# Nanobody design review: a Pirellulaceae carrier domain-containing protein

The target is a carrier domain-containing protein from Pirellulaceae, possibly a single domain of it. All structures and outcomes here come from computational modelling, not measurement.

Target sequence: MNSSEKITEIFAAVFQDLNDERPEEQQLEFDASTPLVGSRSSLDSIEMVTLLVNLETSLSESFGRPIRLSDEKAMSETRSPFKNIATLVAFATKVVETSNDD

Starting nanobody: QVQLQESGGGLVQAGGSLRLSCAASAALSSLDIVGWYRQAPGKERAAAAAASNDGDTSAADSVKGRFTISRDNAKNTVYLQMNSLKPEDTAVYYCAAIRLEPPFGLYWGQGTQVTVSS

The predicted pose of the binder on its target:
């Protein structure tokens, strides 16, 4: 029903596709604190690009309009939305909700 | 507000080479991850190669040894050198960039067509 729940489902599916390419001993949990960038993240550059591109594509399909995971107008300058799963969900939710206002 | 513009696509014979260019409107040092992804007709989008700002590079298994990502910071341009091209490399190729500092986001261009004939 609400956008955040829908976006979490979409992201979980995209994240599982990433895990399907990883060995059993390198499976990542889909969990609020799972890091996406930085030295604590096990995602390499191609996985990070793949994740964001696929998430953007799935959001666009699900919401029926172009969704861009960039939000220069709405973003606070001090925190990365790509830190972990929770921050990315929050960012995507804000992007989706502000993109309604054409 | 990072703008990315791809060029260098075209028609090439199998076994040939092509170099794609991606001009960025921001300094490359401000783009934490840059990459190329592609979409063939009727296929899912797939990443081809990516590089982090600290020099880590990776490539999809299907193109390892054939495609090389590089950058020229003086020209604010990312390259994809594609060698030993095969018909299955036929796709629209997109440059992508991820910015981990404000303004945050995933940015990508409009794509350039690569067609590999047998």
């Amino acid at each position: 029903m609400n956008s955040s729940e829908k976006i979490t489902e979409i992201f979980a599916a995209v994240f599982q596709d990433l895990n399907d390419e990883r060995p059993e001993e390198q499976q990542l949990e889909f969990d609020a604190s799972t890091p996406l960038v930085g030295s604590r993240s096990s995602l390499d550059s191609i996985e990070m690009v793949t994740l964001l591109v696929n998430l953007e594509t799935s959001l666009s399909e699900s919401f029926g309009r172009p969704i861009r995971l960039s939000d220069e107008k709405a973003m606070s300058e001090t925190r990365s939305p790509f830190k972990n799963i929770a921050t990315l969900v929050a960012f995507a939710t804000k992007v989706v909700e502000t993109s309604n206002d054409d | 507000q990072v703008q990315l513009q791809e060029s260098g696509g075209g028609l090439v014979q199998a076994g040939g080479s092509l170099r794609l260019s991606c001009a960025a409107s921001a300094a490359l040092s401000s783009l934490d991850i840059v990459g190329w992804y592609r979409q063939a007709p009727g296929k899912e989008r797939a990443a081809a190669a990516a590089a982090s700002n600290d020099g880590d590079t990776s490539a999809a298994d299907s193109v390892k040894g054939r495609f090389t990502i590089s950058r020229d910071n003086a020209k604010n341009t990312v390259y994809l050198q594609m060698n030993s091209l095969k018909p299955e490399d036929t796709a629209v190729y997109y440059c992508a960039a991820i910015r981990l500092e404000p303004p945050f986001g995933l940015y990508w261009g409009q794509g350039t067509q690569v067609t590999v004939s047998s």

Numbering runs sequentially along each chain and follows no antibody scheme.

The starting binder lies across a largely nonpolar helical face. Its I33 (CDR1) and A50, S52 and S58 (CDR2) gather around target S45, I46 and M48, while framework Y37 and R45 cover target V53. In CDR3, I98 and L100 fill a hydrophobic patch around target V37, M48, V49, L52 and F82, and L106 pairs its backbone with target L69. Framework W108 hydrogen-bonds to target E56.

## A51L and F104Y

The variant with A51L and F104Y scores about level with the starting design, which remains the current lead. In CDR2, position 51 only grazes target S45 with either side chain. In CDR3, Y104 keeps phenylalanine's contacts with target S80 and P81 and adds hydrogen bonds to the backbones of D71 and E77, with no net predicted benefit.

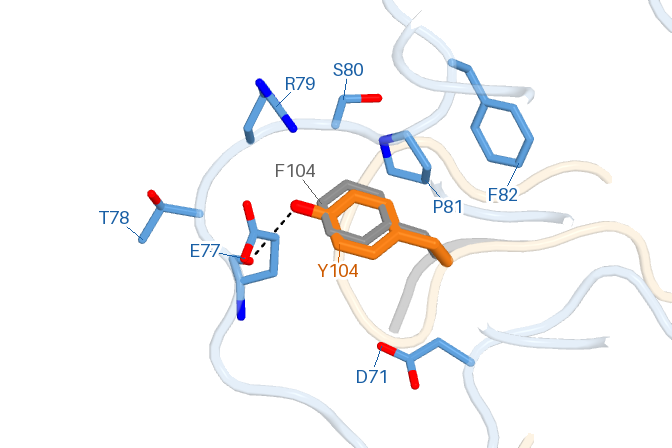
F104Y near target D71, E77, S80 and P81, with the old side chain gray, the new one orange and target residues blue. The close-ups each come from a single predicted structure, whose polar contacts are dashed; the text counts only contacts that most of the models share.

## D56T and L100Y

Together, D56T and L100Y outperform the starting design in silico, and both are carried forward in the new lead. Y100 retains leucine's contacts with target V37 and F82 and also reaches M48, so the ring may fill the patch better. In CDR2, D56 only brushes target D44 and S45, and T56 makes no lasting contact. Removing a negative charge near D44 could also contribute.

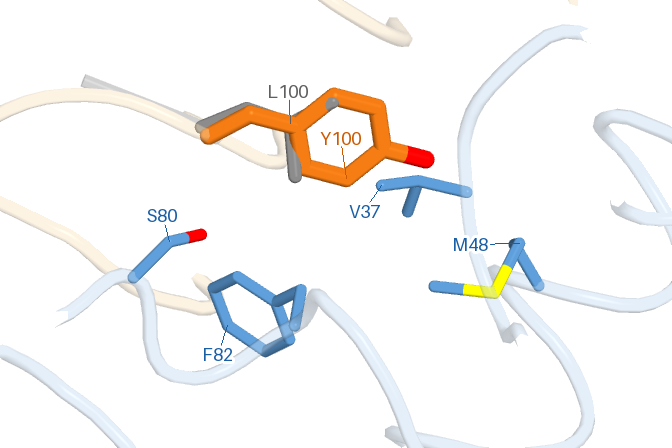
L100Y beside target V37, M48 and F82.

## P103Q and Y107F

The CDR3 substitutions P103Q and Y107F score far below the current lead. Q103 reaches target M75, where proline only skims D71, while F107 largely loses tyrosine's contact with target S70. Binder F104 also shifts from target S80 toward L52 and F82, suggesting that the proline helps hold the loop's shape.

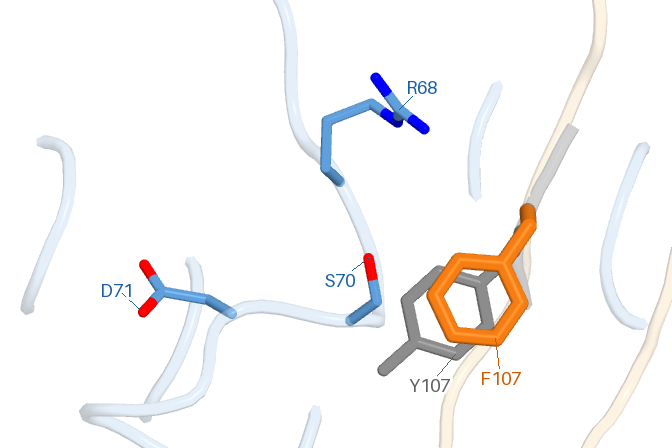
Y107F near target R68, S70 and D71.

## L106H and Y107F

Pairing L106H with Y107F is expected to reduce affinity. H106 keeps leucine's contacts with target L52, V53 and L69 and adds a hydrogen bond to E56, and F107 stays against target S70. Burying a polar ring may cost more than the new bond returns. Binder E44 also comes near the like-charged target E61.

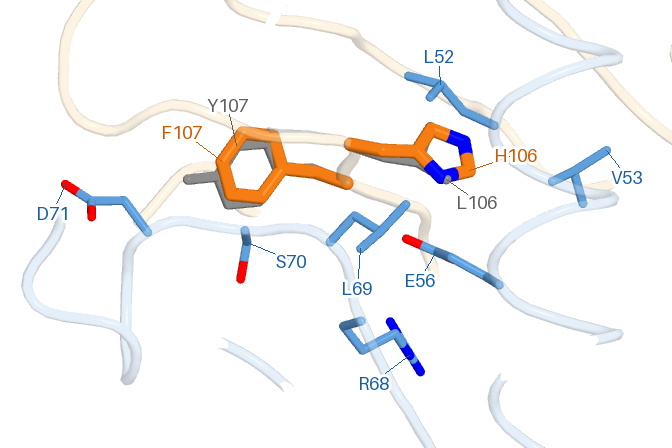
L106H and Y107F among target L52, V53, E56, L69 and S70.

## S58N and I98V

The predicted effect of S58N with I98V is negative. N58 still hydrogen-bonds to target S45 but loses serine's bond to the I46 backbone. The shorter V98 touches target L52 and no longer reaches M48 or V49, probably leaving the hydrophobic patch underfilled.

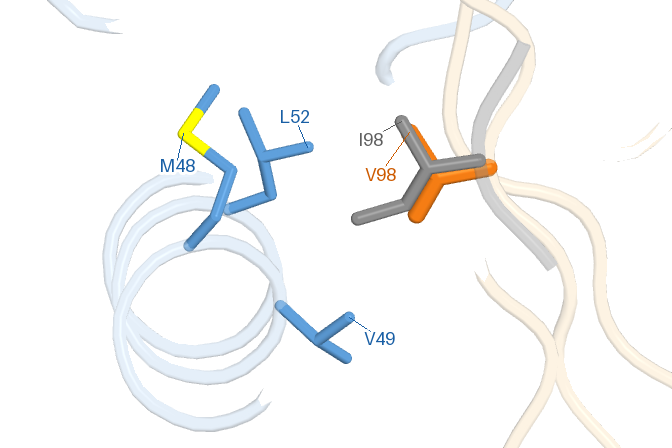
I98V facing target M48, V49 and L52.

## I33W and P103H

With I33W and P103H, the variant falls far below the current lead. The model cannot place it reliably, so its contacts are unknown. Tryptophan may be too bulky for isoleucine's place against target S45 and M48, and losing the proline may unsettle CDR3.

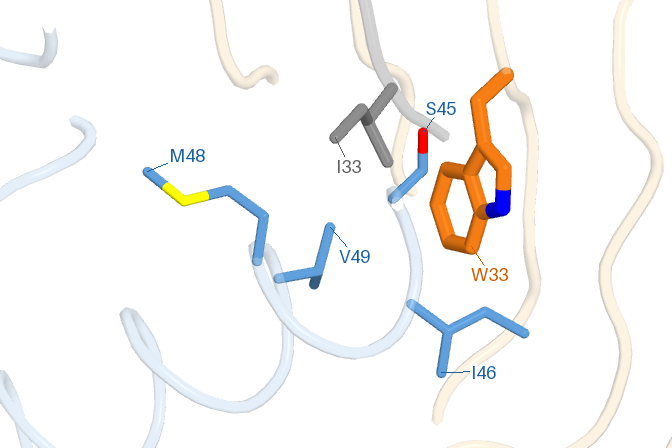
I33W with target S45, I46, M48 and V49.

## I33V and F104L

The combination of I33V and F104L underperforms in silico. The smaller V33 keeps target S45 but loses M48. In the current lead, F104 lies against target D71, E77, S80 and P81 and forms a backbone hydrogen bond with D71. L104 preserves that bond but touches P81 and F91, so either substitution could be responsible.

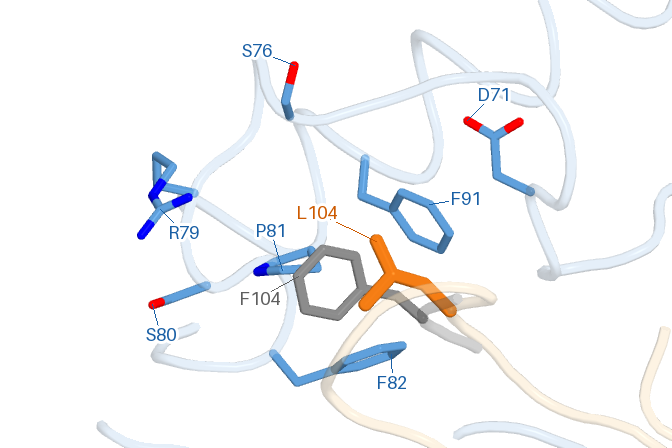
F104L near target D71, S80, P81 and F91.

## I33M and Y100W

I33M with Y100W is predicted to be very harmful. W100 keeps tyrosine's contacts, adds target V49 and L52, and hydrogen-bonds to S45, while M33 trades target S45 and M48 for V49. However, the binder shifts, and its A47 and S58 lose a contact and a backbone hydrogen bond, respectively, with target I46. The larger ring may gain local contacts at the expense of the overall fit.

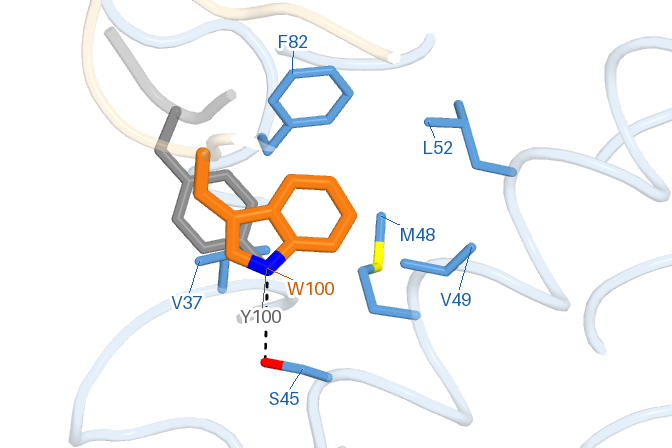
Y100W among target V37, S45, M48, V49, L52 and F82.

## S58L and Y100V

A variant carrying S58L and Y100V scores far below the current lead. L58 rests against target D44 and I46 but cannot make serine's hydrogen bonds. V100 loses steady contact with the target, apparently too short to reach V37, M48 and F82.

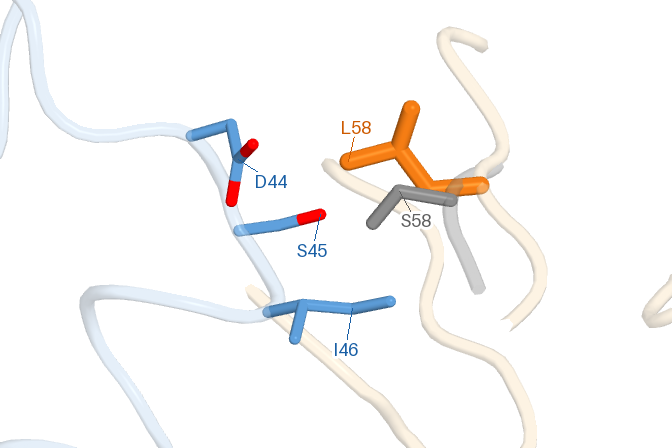
S58L beside target D44, S45 and I46.

## S58R and L106R

Introducing S58R and L106R is expected to reduce affinity. R58 forms a salt bridge with target D44, and R106 forms one with target E56. Meanwhile, serine's hydrogen bonds disappear, as does the bond from binder W108 to target E56. Exposed salt bridges compete with water and may not repay those losses.

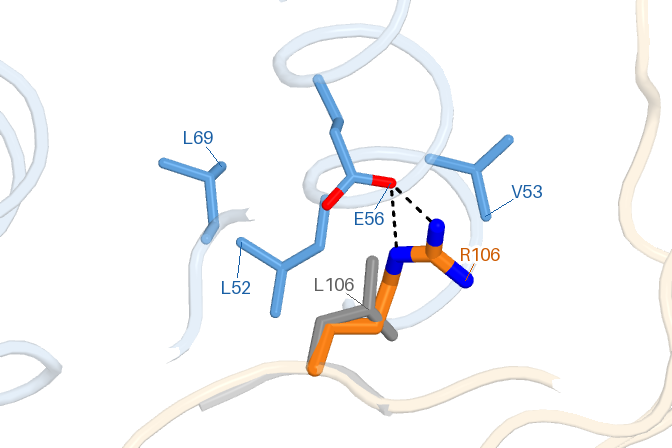
L106R with target L52, V53, E56 and L69.

## S58I and F104V

S58I plus F104V scores below the current lead. I58 touches target D44 and I46 without serine's hydrogen bonds. V104 keeps the backbone bond to target D71 but exchanges E77 and S80 for F91. The framework contacts also rearrange, with binder R45 leaving target V53 and W108 leaving target R68.

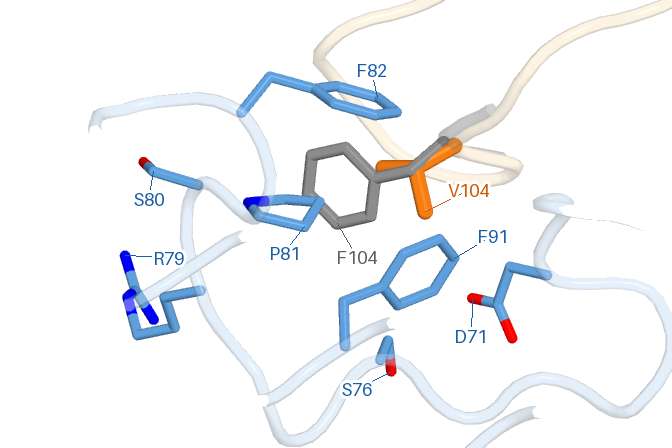
F104V near target D71, S80, P81 and F91.

## I33P and Y107S

The predicted effect of I33P with Y107S is strongly negative. P33 meets target V49 in place of M48, and S107 no longer holds target S70. Binder S58 also loses its bond to the target I46 backbone. Proline may distort the end of CDR1, while serine offers little of tyrosine's surface.

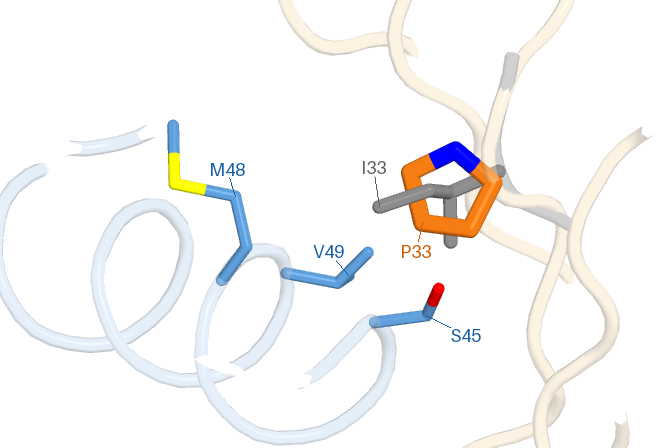
I33P beside target S45, M48 and V49.

## S58D and I98L

The variant with S58D and I98L underperforms the current lead in silico. D58 gives up serine's hydrogen bonds and sits near target D44, where the like charges probably repel. L98 stays against target V49 and L52 but swaps M48 for F82.

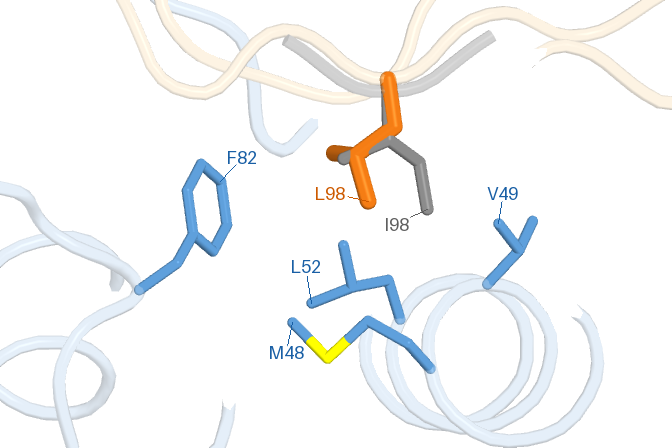
I98L facing target M48, V49, L52 and F82.

## S58T and F104Y

Combining S58T with F104Y is predicted to be harmful. T58 has a hydroxyl yet loses serine's hydrogen bonds to target S45 and I46. Y104 gives up target E77 and gains F82 and F91. Because F104Y was tolerated alongside A51L, S58T is the likelier cause, although the backgrounds differ.

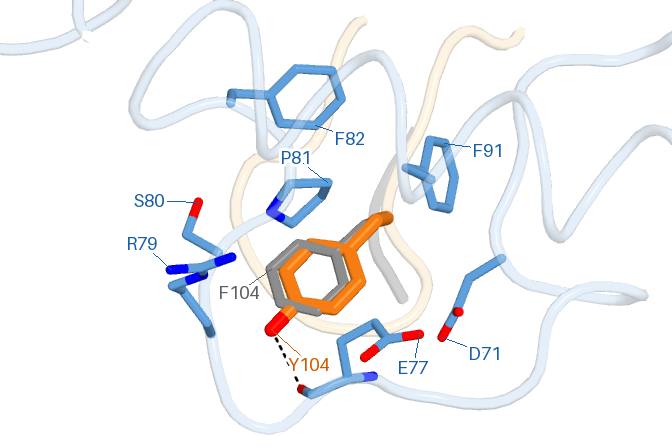
F104Y among target D71, E77, S80, P81, F82 and F91.

## I98K and L106E

I98K and L106E together are expected to reduce affinity sharply. No dependable binding arrangement emerges. Both substitutions put charge where nonpolar side chains cover target M48, V49, L52 and V53, which is probably costly, and E106 would also lie near target E56.

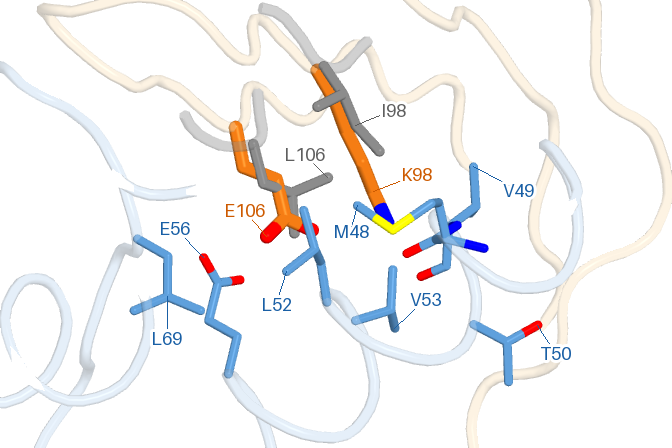
L106E and I98K laid onto the earlier design's pose, near target M48, V49, L52, V53 and E56.

## I33L and S52N

With I33L and S52N, the design scores below the current lead. L33 keeps target S45 and M48 and adds V49, while N52, like serine, only grazes target S45. Binder Y100 loses target M48, but these small changes do not clearly explain the result.

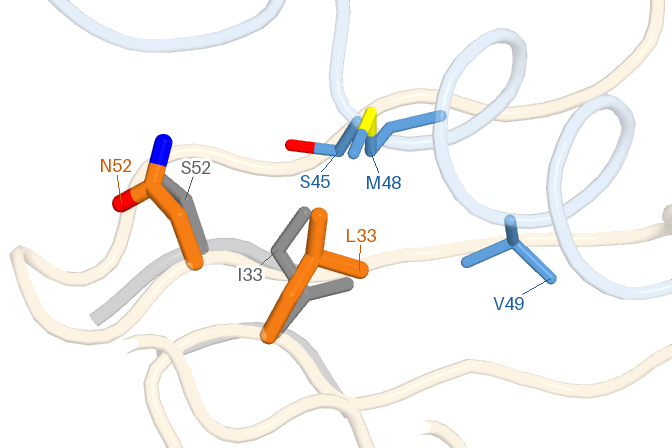
I33L and S52N near target S45, M48 and V49.

## Y100S and F104I

The CDR3 pair Y100S and F104I underperforms by a wide margin in silico. S100 loses target V37 and M48 and only skims F82. I104 retains the backbone bond to target D71 and spreads over A74, T78, P81, F82 and F91. This apparently cannot make up for vacating the patch at position 100.

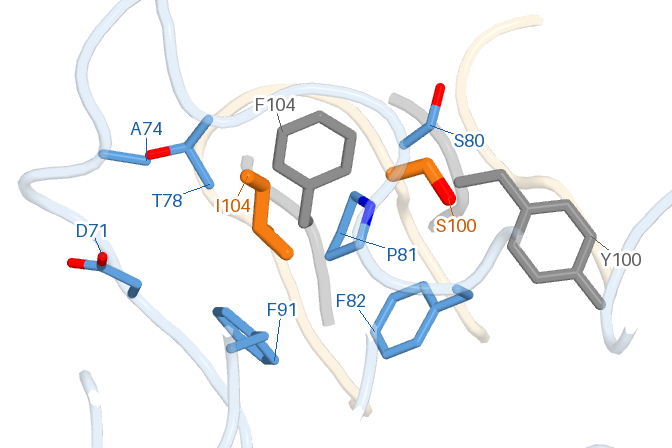
F104I and Y100S with target D71, A74, T78, P81, F82 and F91.

## S52D and F104P

S52D with F104P is expected to enhance affinity, and both join the current lead. D52 stays at the margin of target S45, as serine does. P104 keeps the backbone bond to target D71 and touches P81 and F91, while binder Y100 loses target M48. L104 makes the same contacts as P104, so contacts alone do not explain the gain. A third consecutive proline may stiffen CDR3 in a suitable shape, though S52D could also contribute.

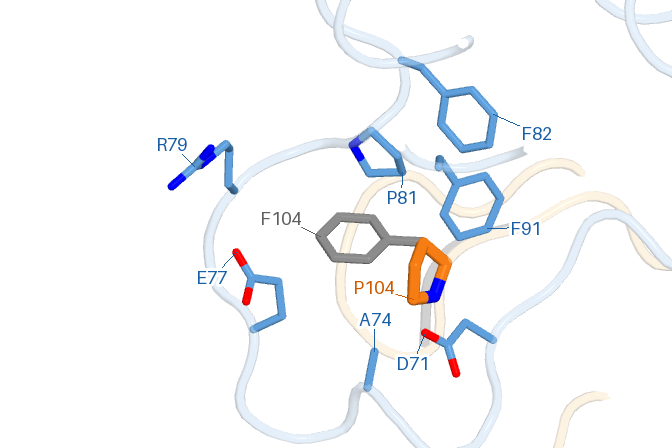
F104P near target D71, P81 and F91.

## The resulting design

The best design carries S52D, D56T, L100Y and F104P. It scores far above the start, and its interface is modelled with confidence. Binder P102 and P103 lie against target M75, with P102 also touching A74 and P103 touching E72.

Final sequence: QVQLQESGGGLVQAGGSLRLSCAASAALSSLDIVGWYRQAPGKERAAAAAADNDGTTSAADSVKGRFTISRDNAKNTVYLQMNSLKPEDTAVYYCAAIRYEPPPGLYWGQGTQVTVSS

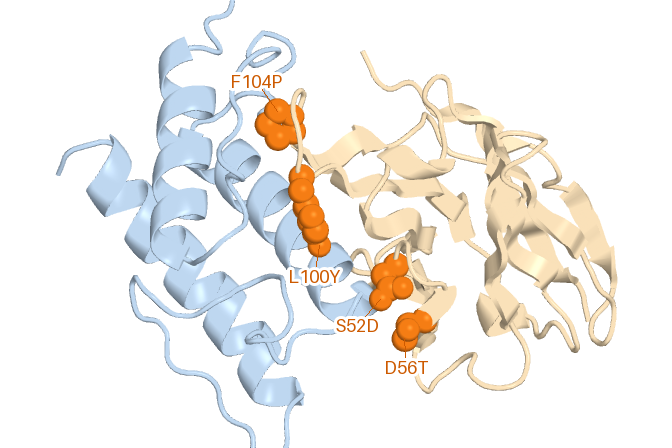
The final complex, with the target pale blue, the binder pale orange and side chains that differ from the start as orange spheres.

## What this target wants

Substitutions were tested in pairs, so preferences at single positions are inferences. The predictions favor well-fitted nonpolar side chains over the target's hydrophobic face: binder I33 against S45 and M48, I98 against M48, V49 and L52, and L106 against L52 and V53. At binder position 100, tyrosine over target V37 and F82 fares best, while variants with valine, serine or tryptophan score much lower.

At the edges, the predictions favor a small serine at binder 58 bonding to the target I46 backbone, Y107 against target S70, and W108 bonding to target E56. They also favor a proline-rich CDR3 tip, with binder 104 and 106 pairing their backbones with target D71 and L69.

The changes to avoid, on these predictions, are charge at binder 98 or 106, extra bulk at 33 or 58, and loss of P103. Added contacts or salt bridges do not by themselves predict tighter binding, especially when they displace existing hydrogen bonds.